# Fitting an antibody to a bacterial replication protein

How does one antibody accommodate charged loops, a partly greasy stretch of strands and the end of a chain? This site on a bacterial replication protein presents all three, and any polar group buried there needs a partner to replace the water it loses. All structures and outcomes here are computed, not measured in a laboratory.

Target: MTDVDNQKQDGRVRNWSWIVYPDSAPENWRSILDETGEKWIESPLHDKDINETTNEIKKPHWHIIVSFKNKKSYEQALDIAKPLHSPDPI

Starting antibody Fv: VH: QVQLVQSGAEVKKPGASVKLSCKASGYTFTDYYMHWVRQAPGQSLEWLGWIDPEDGDTQYSQKFQDRVTITRDTSARTSYMELSSLRSGDTAVYFCARSDFPGSPSILFYWGKGTLVTVSS VL: DIQMTQSPDSLAVSLGERATINCKSSQSLYLEDTKLNYLAWYQQKPGQPPKVLIYWGSTRASGVPDRFSASGSGTDFTLTISSLQAADVAVYYCHQGRSIPITFGQGTKVEIK

This is the structural model for those sequences.
């Protein structure tokens, strides 16, 4: 996230991002996000990205940005990412 | 409909301060950052800072950090920008502008019509 | 601070012809974590506030005609007006939203030839 997108207060920020994998996320993952009442966006599906360490194609994924109405801690963002079976939020 | 209504034109002498207002309507005031941007005659746009109206947190351009104060009154759905120690180079139109989260967190989708501040001796 | 440099400073184009404006940033505007370019294009007509045309480098804002398009990534960006109309006479600004302070290019004045 950019410093324009976030202003930290005790490690809490409005904007958090993480990855959603079609292979592991619930089919209704977008509805799960919608039900939070928070604003969010998704990237196009990324299915050609390369892991520079292994030189292998990364698993297909979307990049998600959530913009919370109130600043959230890492643990609060993680609580939203867990039902999506996503890796740790950034 | 989103509307940002700004206060009227100001004429000031060098050394004075000015406080401008921007009243918001048509949306939940505390959901979106408010930015302040100025434009000197015939010149480009210059960002002054922003406020998160939910908690009052601000971020300022380092160029203006010593002279600019951005505040808000949530009950009035109004942001204020105060610029102190005015000089002739501060003559500009001052805009408030709202971002649009999450789709465009840094992009200024809605603009007030601007307030002309003239600083002359 | 990220400097934004536009070229040309002014541009005269015949009605119906293509107008092309370039913008270069002193640092990359692409963020790997979001896969976005934090670059927008604004149009400003005399006596009016700016109006966003393009954001994220190439996404057209709602209500903006198809003749406006944009491309680029990282540090080099281009705004194209495919068939200039009289209503397109304005000053155009590129803008970066990656780093504080938010900065704008110097502007490009587009006129009818």
């Amino acid at each position: 996230m950019t410093d324009v997108d976030n202003q930290k207060q005790d490690g809490r920020v409005r904007n958090w991002s993480w990855i959603v994998y079609p292979d592991s996320a619930p089919e209704n993952w977008r509805s799960i996000l919608d039900e939070t009442g928070e604003k969010w966006i998704e990237s196009p599906l990324h299915d050609k990205d390369i892991n520079e360490t292994t030189n292998e194609i990364k698993k297909p994924h979307w990049h998600i940005i959530v913009s919370f109405k109130n600043k959230k801690s890492y643990e609060q963002a993680l609580d939203i990412a867990k039902p999506l079976h996503s890796p740790d939020p950034i | 409909q989103v509307q940002l209504v700004q206060s009227g034109a100001e004429v000031k002498k060098p050394g004075a301060s000015v406080k401008l207002s921007c009243k918001a309507s048509g949306y939940t005031f505390t959901d979106y950052y408010m930015h302040w941007v100025r434009q000197a005659p015939g010149q480009s746009l210059e960002w002054l800072g922003w406020i998160d109206p939910e908690d009052g947190d601000t971020q300022y351009s380092q160029k203006f950090q010593d002279r600019v104060t951005i505040t808000r009154d949530t009950s009035a759905r109004t942001s204020y920008m105060e610029l102190s120690s005015l000089r002739s180079g501060d003559t500009a139109v001052y805009f408030c502008a709202r971002s649009d989260f999450p789709g465009s967190p840094s992009i200024l989708f809605y603009w007030g019509k601007g307030t002309l501040v003239t600083v002359s001796s | 601070d990220i400097q934004m440099t536009q070229s040309p400073d002014s541009l005269a184009v015949s009605l119906g012809e293509r107008a092309t404006i370039n913008c270069k940033s002193s640092q990359s505007l692409y963020l790997e974590d979001t896969k976005l370019n934090y670059l927008a294009w604004y149009q400003q007509k005399p006596g009016q506030p700016p109006k966003v045309l393009i954001y994220w480098g190439s996404t057209r804002a709602s209500g903006v005609p198809d003749r406006f398009s944009a491309s680029g990534s990282g540090t080099d960006f281009t705004l194209t007006i495919s068939s200039l109309q009289a209503a397109d006479v304005a000053v155009y600004y590129c803008h970066q939203g990656r780093s504080i302070p938010i900065t704008f290019g110097q502007g490009t004045k587009v006129e009818i030839k």

H: and L: mark the binder's heavy and light chains, each numbered sequentially; target residues have no prefix. Each trial mutates the reference, the best design so far. The starting design has no reliably modelled pose.

## Trial 1: H:E54Q + H:F101S

Does H:E54Q + H:F101S make the binder less sticky?

Prediction: no, about equally sticky. The mutations remove a charge from CDR-H2 and an aromatic ring from CDR-H3. Neither design docks convincingly, so there are no contacts to compare, and the reference stays.

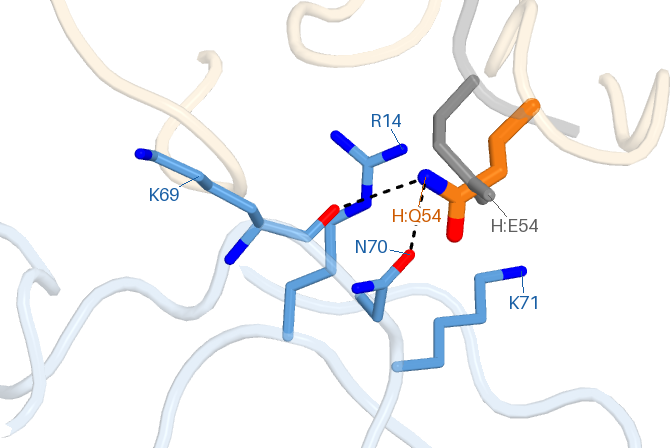
H:E54Q near R14, K69, N70 and K71, with the old side chain gray, the new one orange and target residues blue. The close-ups each come from a single predicted structure, whose polar contacts are dashed; the text counts only contacts that most of the models share.

## Trial 2: H:W50L

Is H:W50L better, worse or a tie?

Prediction: far better. A well-defined pose appears, with this CDR-H2 leucine resting against V4. Tryptophan's bulky double ring may have denied the target's N-terminal segment room to settle. H:W50L is carried forward.

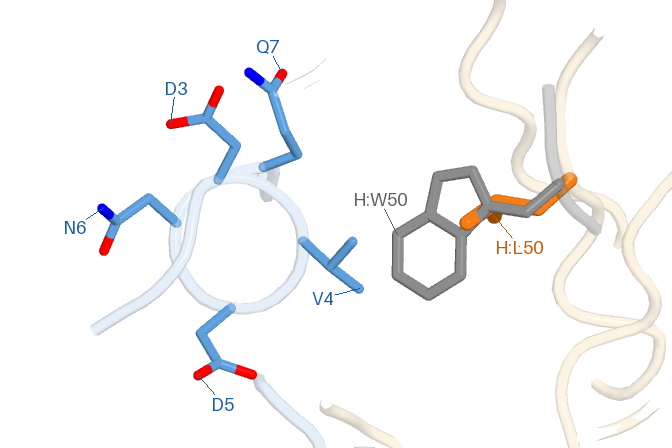
H:W50L beside target residues D3 through Q7.

## Trial 3: H:T30W

Imagine changing only H:T30W. How does affinity compare?

Prediction: lower than the reference. Either CDR-H1 residue makes a backbone hydrogen bond to R14. Elsewhere, contacts with V4 and M1 appear, but the H:D100 salt bridge to K39 and the H:S104 hydrogen bond to D5 vanish. The cost may therefore be indirect. Threonine stays.

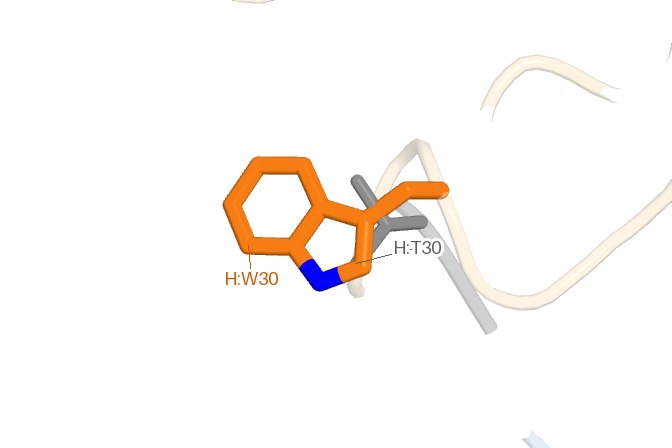
H:T30W, with no target residue close enough to draw.

## Trial 4: H:D55L

Does H:D55L loosen the binder's hold?

Prediction: yes, greatly. The CDR-H2 aspartate forms a salt bridge with K71, which leucine cannot supply. That loss plausibly explains why the variant has no dependable pose. Aspartate stays.

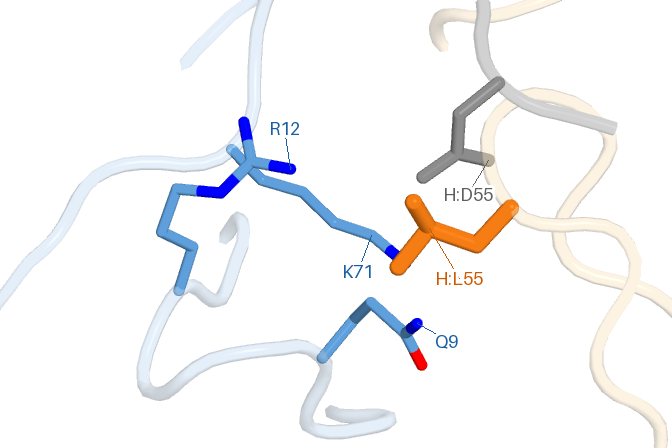
H:D55L near Q9, R12 and K71.

## Trial 5: L:T34M

Which tag fits L:T34M: better, worse or tie?

Prediction: better. Threonine at this CDR-L1 position reaches only I65, whereas methionine lies across I41, E42, S43, H63 and I65. Its long, flexible, nonpolar side chain seems suited to these strands. Its neighbors adjust too: L:D33 leaves I90 for H46 and H63, and L:K35 moves from H63 to P44. L:T34M joins the reference.

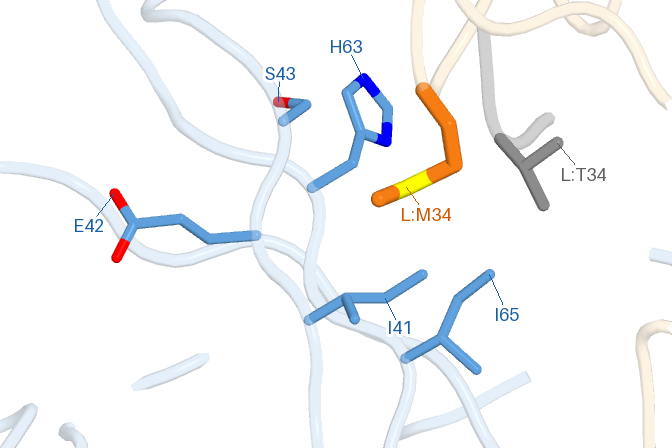
L:T34M among I41, E42, S43, H63 and I65, with the old binder laid onto the new pose.

## Trial 6: H:S104F

What happens to affinity with H:S104F alone?

Prediction: roughly unchanged. The CDR-H3 serine hydrogen-bonds to T2 and D5; phenylalanine instead leans on N15, I41 and I65, and the backbone bond switches from N15 to S67. New packing apparently offsets lost polar contacts. Serine stays.

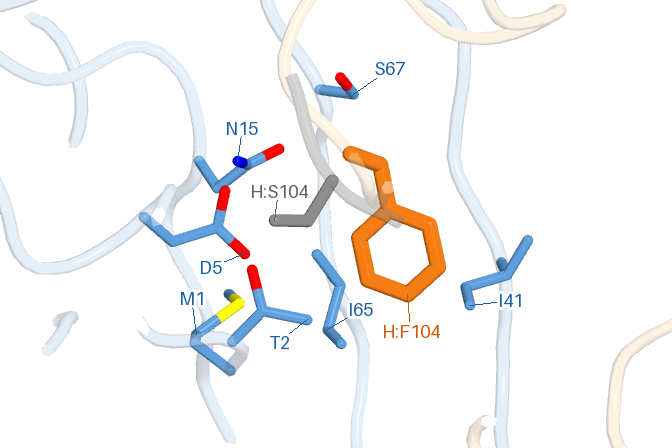
H:S104F with M1, T2, D5, N15, I41, I65 and S67.

## Trial 7: H:D31N + H:D100V

Is the binder less sticky with H:D31N + H:D100V?

Prediction: yes, much less. In the reference, H:D31 in CDR-H1 contacts R14 and K69, while H:D100 in CDR-H3 forms a salt bridge with K39. With both acids gone, the pose becomes uncertain. The lost bridge is a reasonable suspect, but neither mutation is tested alone. Both are dropped.

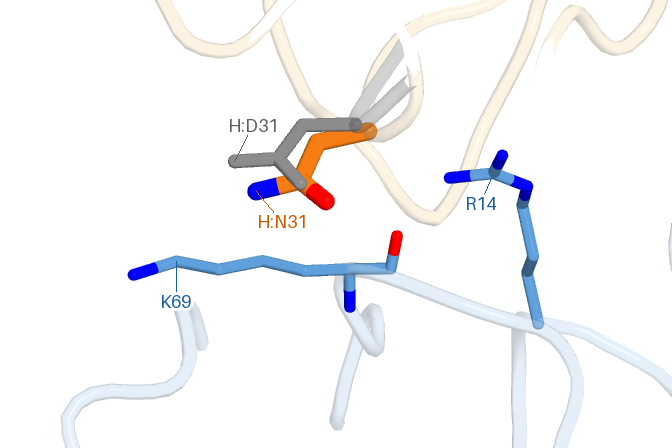
H:D31N near R14 and K69, with the variant laid onto the earlier pose.

## Trial 8: H:F101R + L:M34T

Better, worse or tie for H:F101R + L:M34T?

Prediction: far worse. In CDR-H3, arginine gives up phenylalanine's contact with I41 and, despite hydrogen-bonding to S67, brings positive charge beside K39. Threonine touches M1 but keeps only I65 from methionine's patch, and the pose shifts. Undoing trial 5 probably explains some of the loss, and charge repulsion may add to it. Neither is kept.

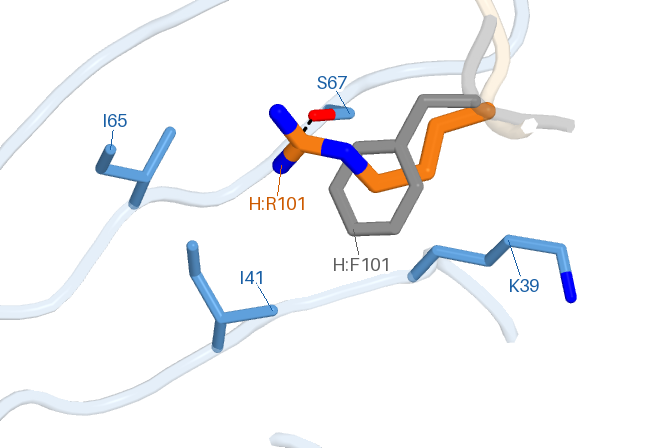
H:F101R beside K39, I41, I65 and S67.

## Trial 9: H:F109N + L:M34S

Picture the reference with H:F109N + L:M34S. Where does affinity land?

Prediction: far lower. Neither residue at H:109 in CDR-H3 steadily touches the target. Serine at L:34 reaches only I65, and its neighbors trade contacts with H46 and P44 for others. As with threonine, a short polar side chain seems to cover too little, though this pair alone cannot assign blame. The reference stands.

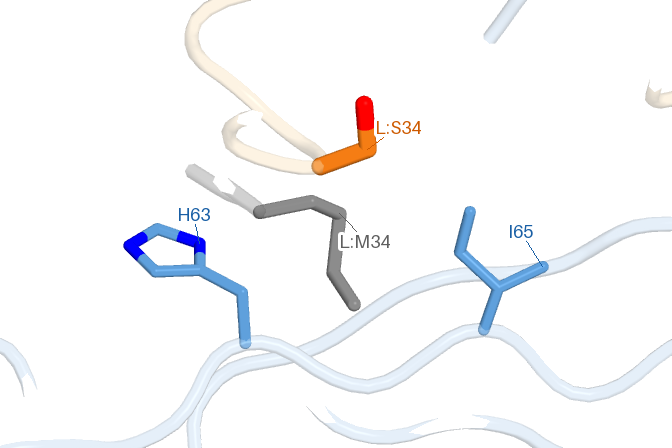
L:M34S near H63 and I65, with the old binder laid onto the new pose.

## Trial 10: H:D31W

Does H:D31W weaken the grip?

Prediction: no, it is about the same. Tryptophan preserves both the backbone hydrogen bond to R14 and the contact with K69. Charge here looks dispensable, which points toward H:D100V as the likelier problem in trial 7. The reference is unchanged.

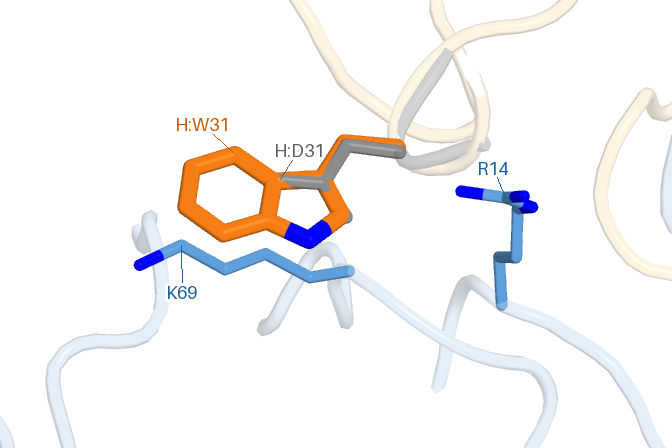
H:D31W alongside R14 and K69.

## Trial 11: H:L50Y

Does H:L50Y rate as better, worse or a tie?

Prediction: a tie. Tyrosine still touches V4 and adds a hydrogen bond to its backbone, while V4 swaps contact with H:Y33 for L:I100. An aromatic ring evidently fits, so tryptophan's difficulty may be its particular size or shape. Leucine stays.

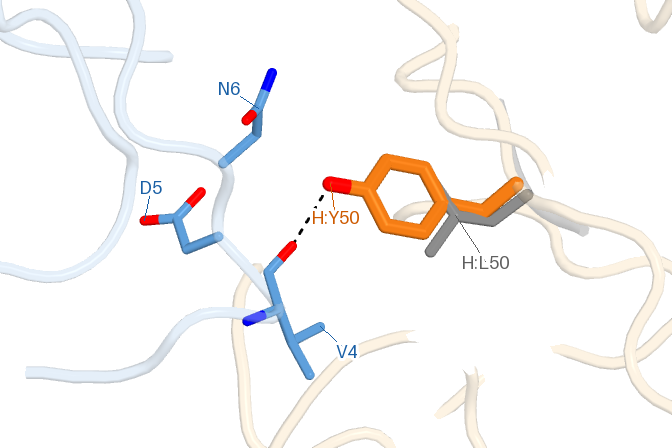
H:L50Y next to V4, D5 and N6.

## Trial 12: L:L31D + L:R98Y

Suppose the only difference is L:L31D + L:R98Y. How does affinity compare?

Prediction: higher than the reference. In CDR-L1, leucine merely grazes M1, whereas aspartate hydrogen-bonds to its backbone. In CDR-L3, tyrosine retains arginine's backbone-to-backbone bond with D3 and adds packing against T2. Either could help secure the target's N-terminus, and both are carried forward.

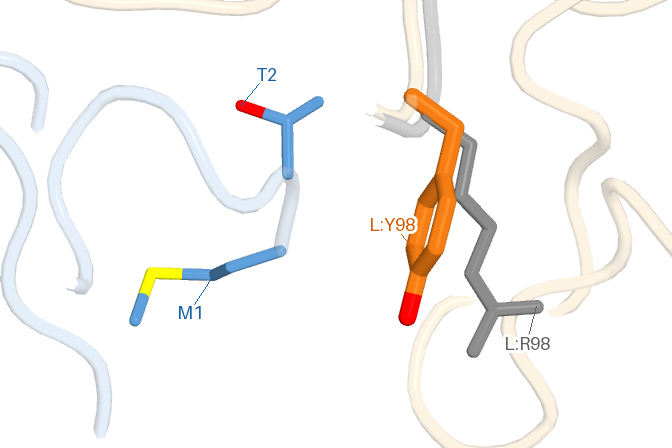
L:R98Y beside M1 and T2.

## Trial 13: L:D31S

Does L:D31S reduce stickiness?

Prediction: yes. Serine loses the hydrogen bond to M1 and finds no lasting contact, although H:L50 regains a touch on V4. Aspartate's longer reach, and perhaps its charge near the amino terminus, appear to matter. It stays.

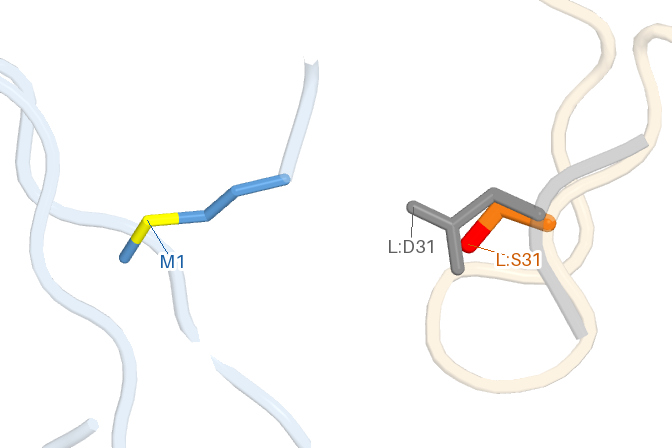
L:D31S next to M1.

## Trial 14: H:Y33S + L:D33Y

How does H:Y33S + L:D33Y rank: better, worse or tie?

Prediction: worse. In CDR-H1, serine forfeits tyrosine's packing against V4 and R14 and its hydrogen bond to D5. In CDR-L1, the new tyrosine keeps aspartate's contacts with H46 and H63. The heavy-chain mutation thus looks more costly, although it is not isolated and polar contacts also change elsewhere. Both are dropped.

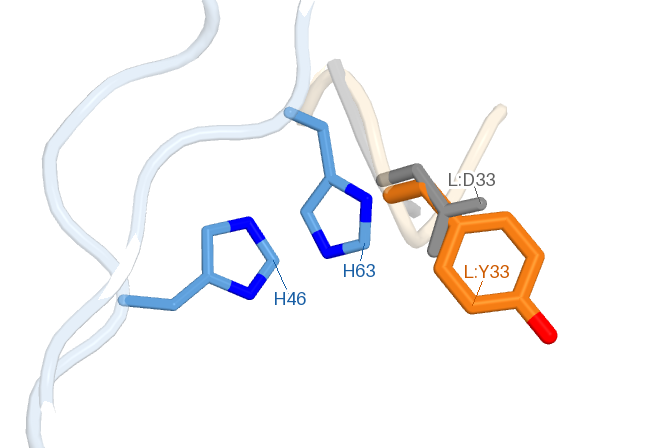
L:D33Y near H46 and H63.

## Trial 15: H:F109N

Imagine H:F109N by itself. How does affinity respond?

Prediction: it remains comparable. Neither side chain engages the target, and the tie supports L:M34S as the main liability in trial 9. H:D100 also loses its bonds to K39 here without a clear penalty, so that salt bridge may be replaceable. The reference stands.

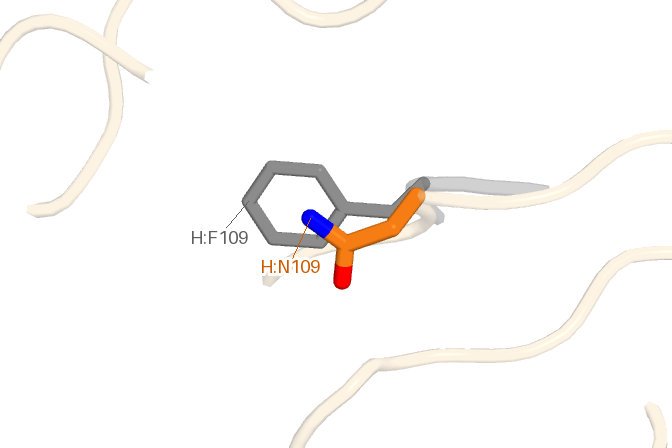
H:F109N, with no target residue within drawing range.

## The final design: H:W50L + L:L31D + L:T34M + L:R98Y

The best design comes from trial 12. It has a confidently modelled interface and is predicted to bind far better than the start.

Final sequence: VH: QVQLVQSGAEVKKPGASVKLSCKASGYTFTDYYMHWVRQAPGQSLEWLGLIDPEDGDTQYSQKFQDRVTITRDTSARTSYMELSSLRSGDTAVYFCARSDFPGSPSILFYWGKGTLVTVSS VL: DIQMTQSPDSLAVSLGERATINCKSSQSLYDEDMKLNYLAWYQQKPGQPPKVLIYWGSTRASGVPDRFSASGSGTDFTLTISSLQAADVAVYYCHQGYSIPITFGQGTKVEIK

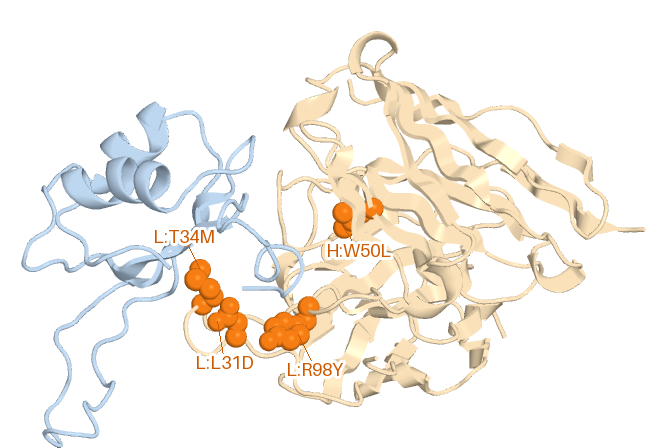
The final complex, with the target pale blue, the binder pale orange and side chains changed from the start as orange spheres.

## What this target wants

The predictions favor acids facing the target's basic loops. H:D52, H:D55 and H:D57 together pair with K8, R14 and K71, while H:D100 meets K39. Over the strands, they favor substantial nonpolar side chains: methionine at L:34 spans the patch around I41 and I65, with H:F101 and L:W56 also touching I41.

Along the N-terminal segment, the favored arrangement has aspartate at L:31 bonding to M1, with tyrosines at L:98 and H:33 against T2 and V4. H:50 accepts leucine or tyrosine. Leucine there has no steady contact in the final model, so leaving room may be its main contribution.

The predictions argue against tryptophan at H:50 or H:30, leucine at H:55, serine at L:31 and short polar residues at L:34. Evidence against H:D100V, H:F101R and H:Y33S is less direct, since each appears only alongside another mutation.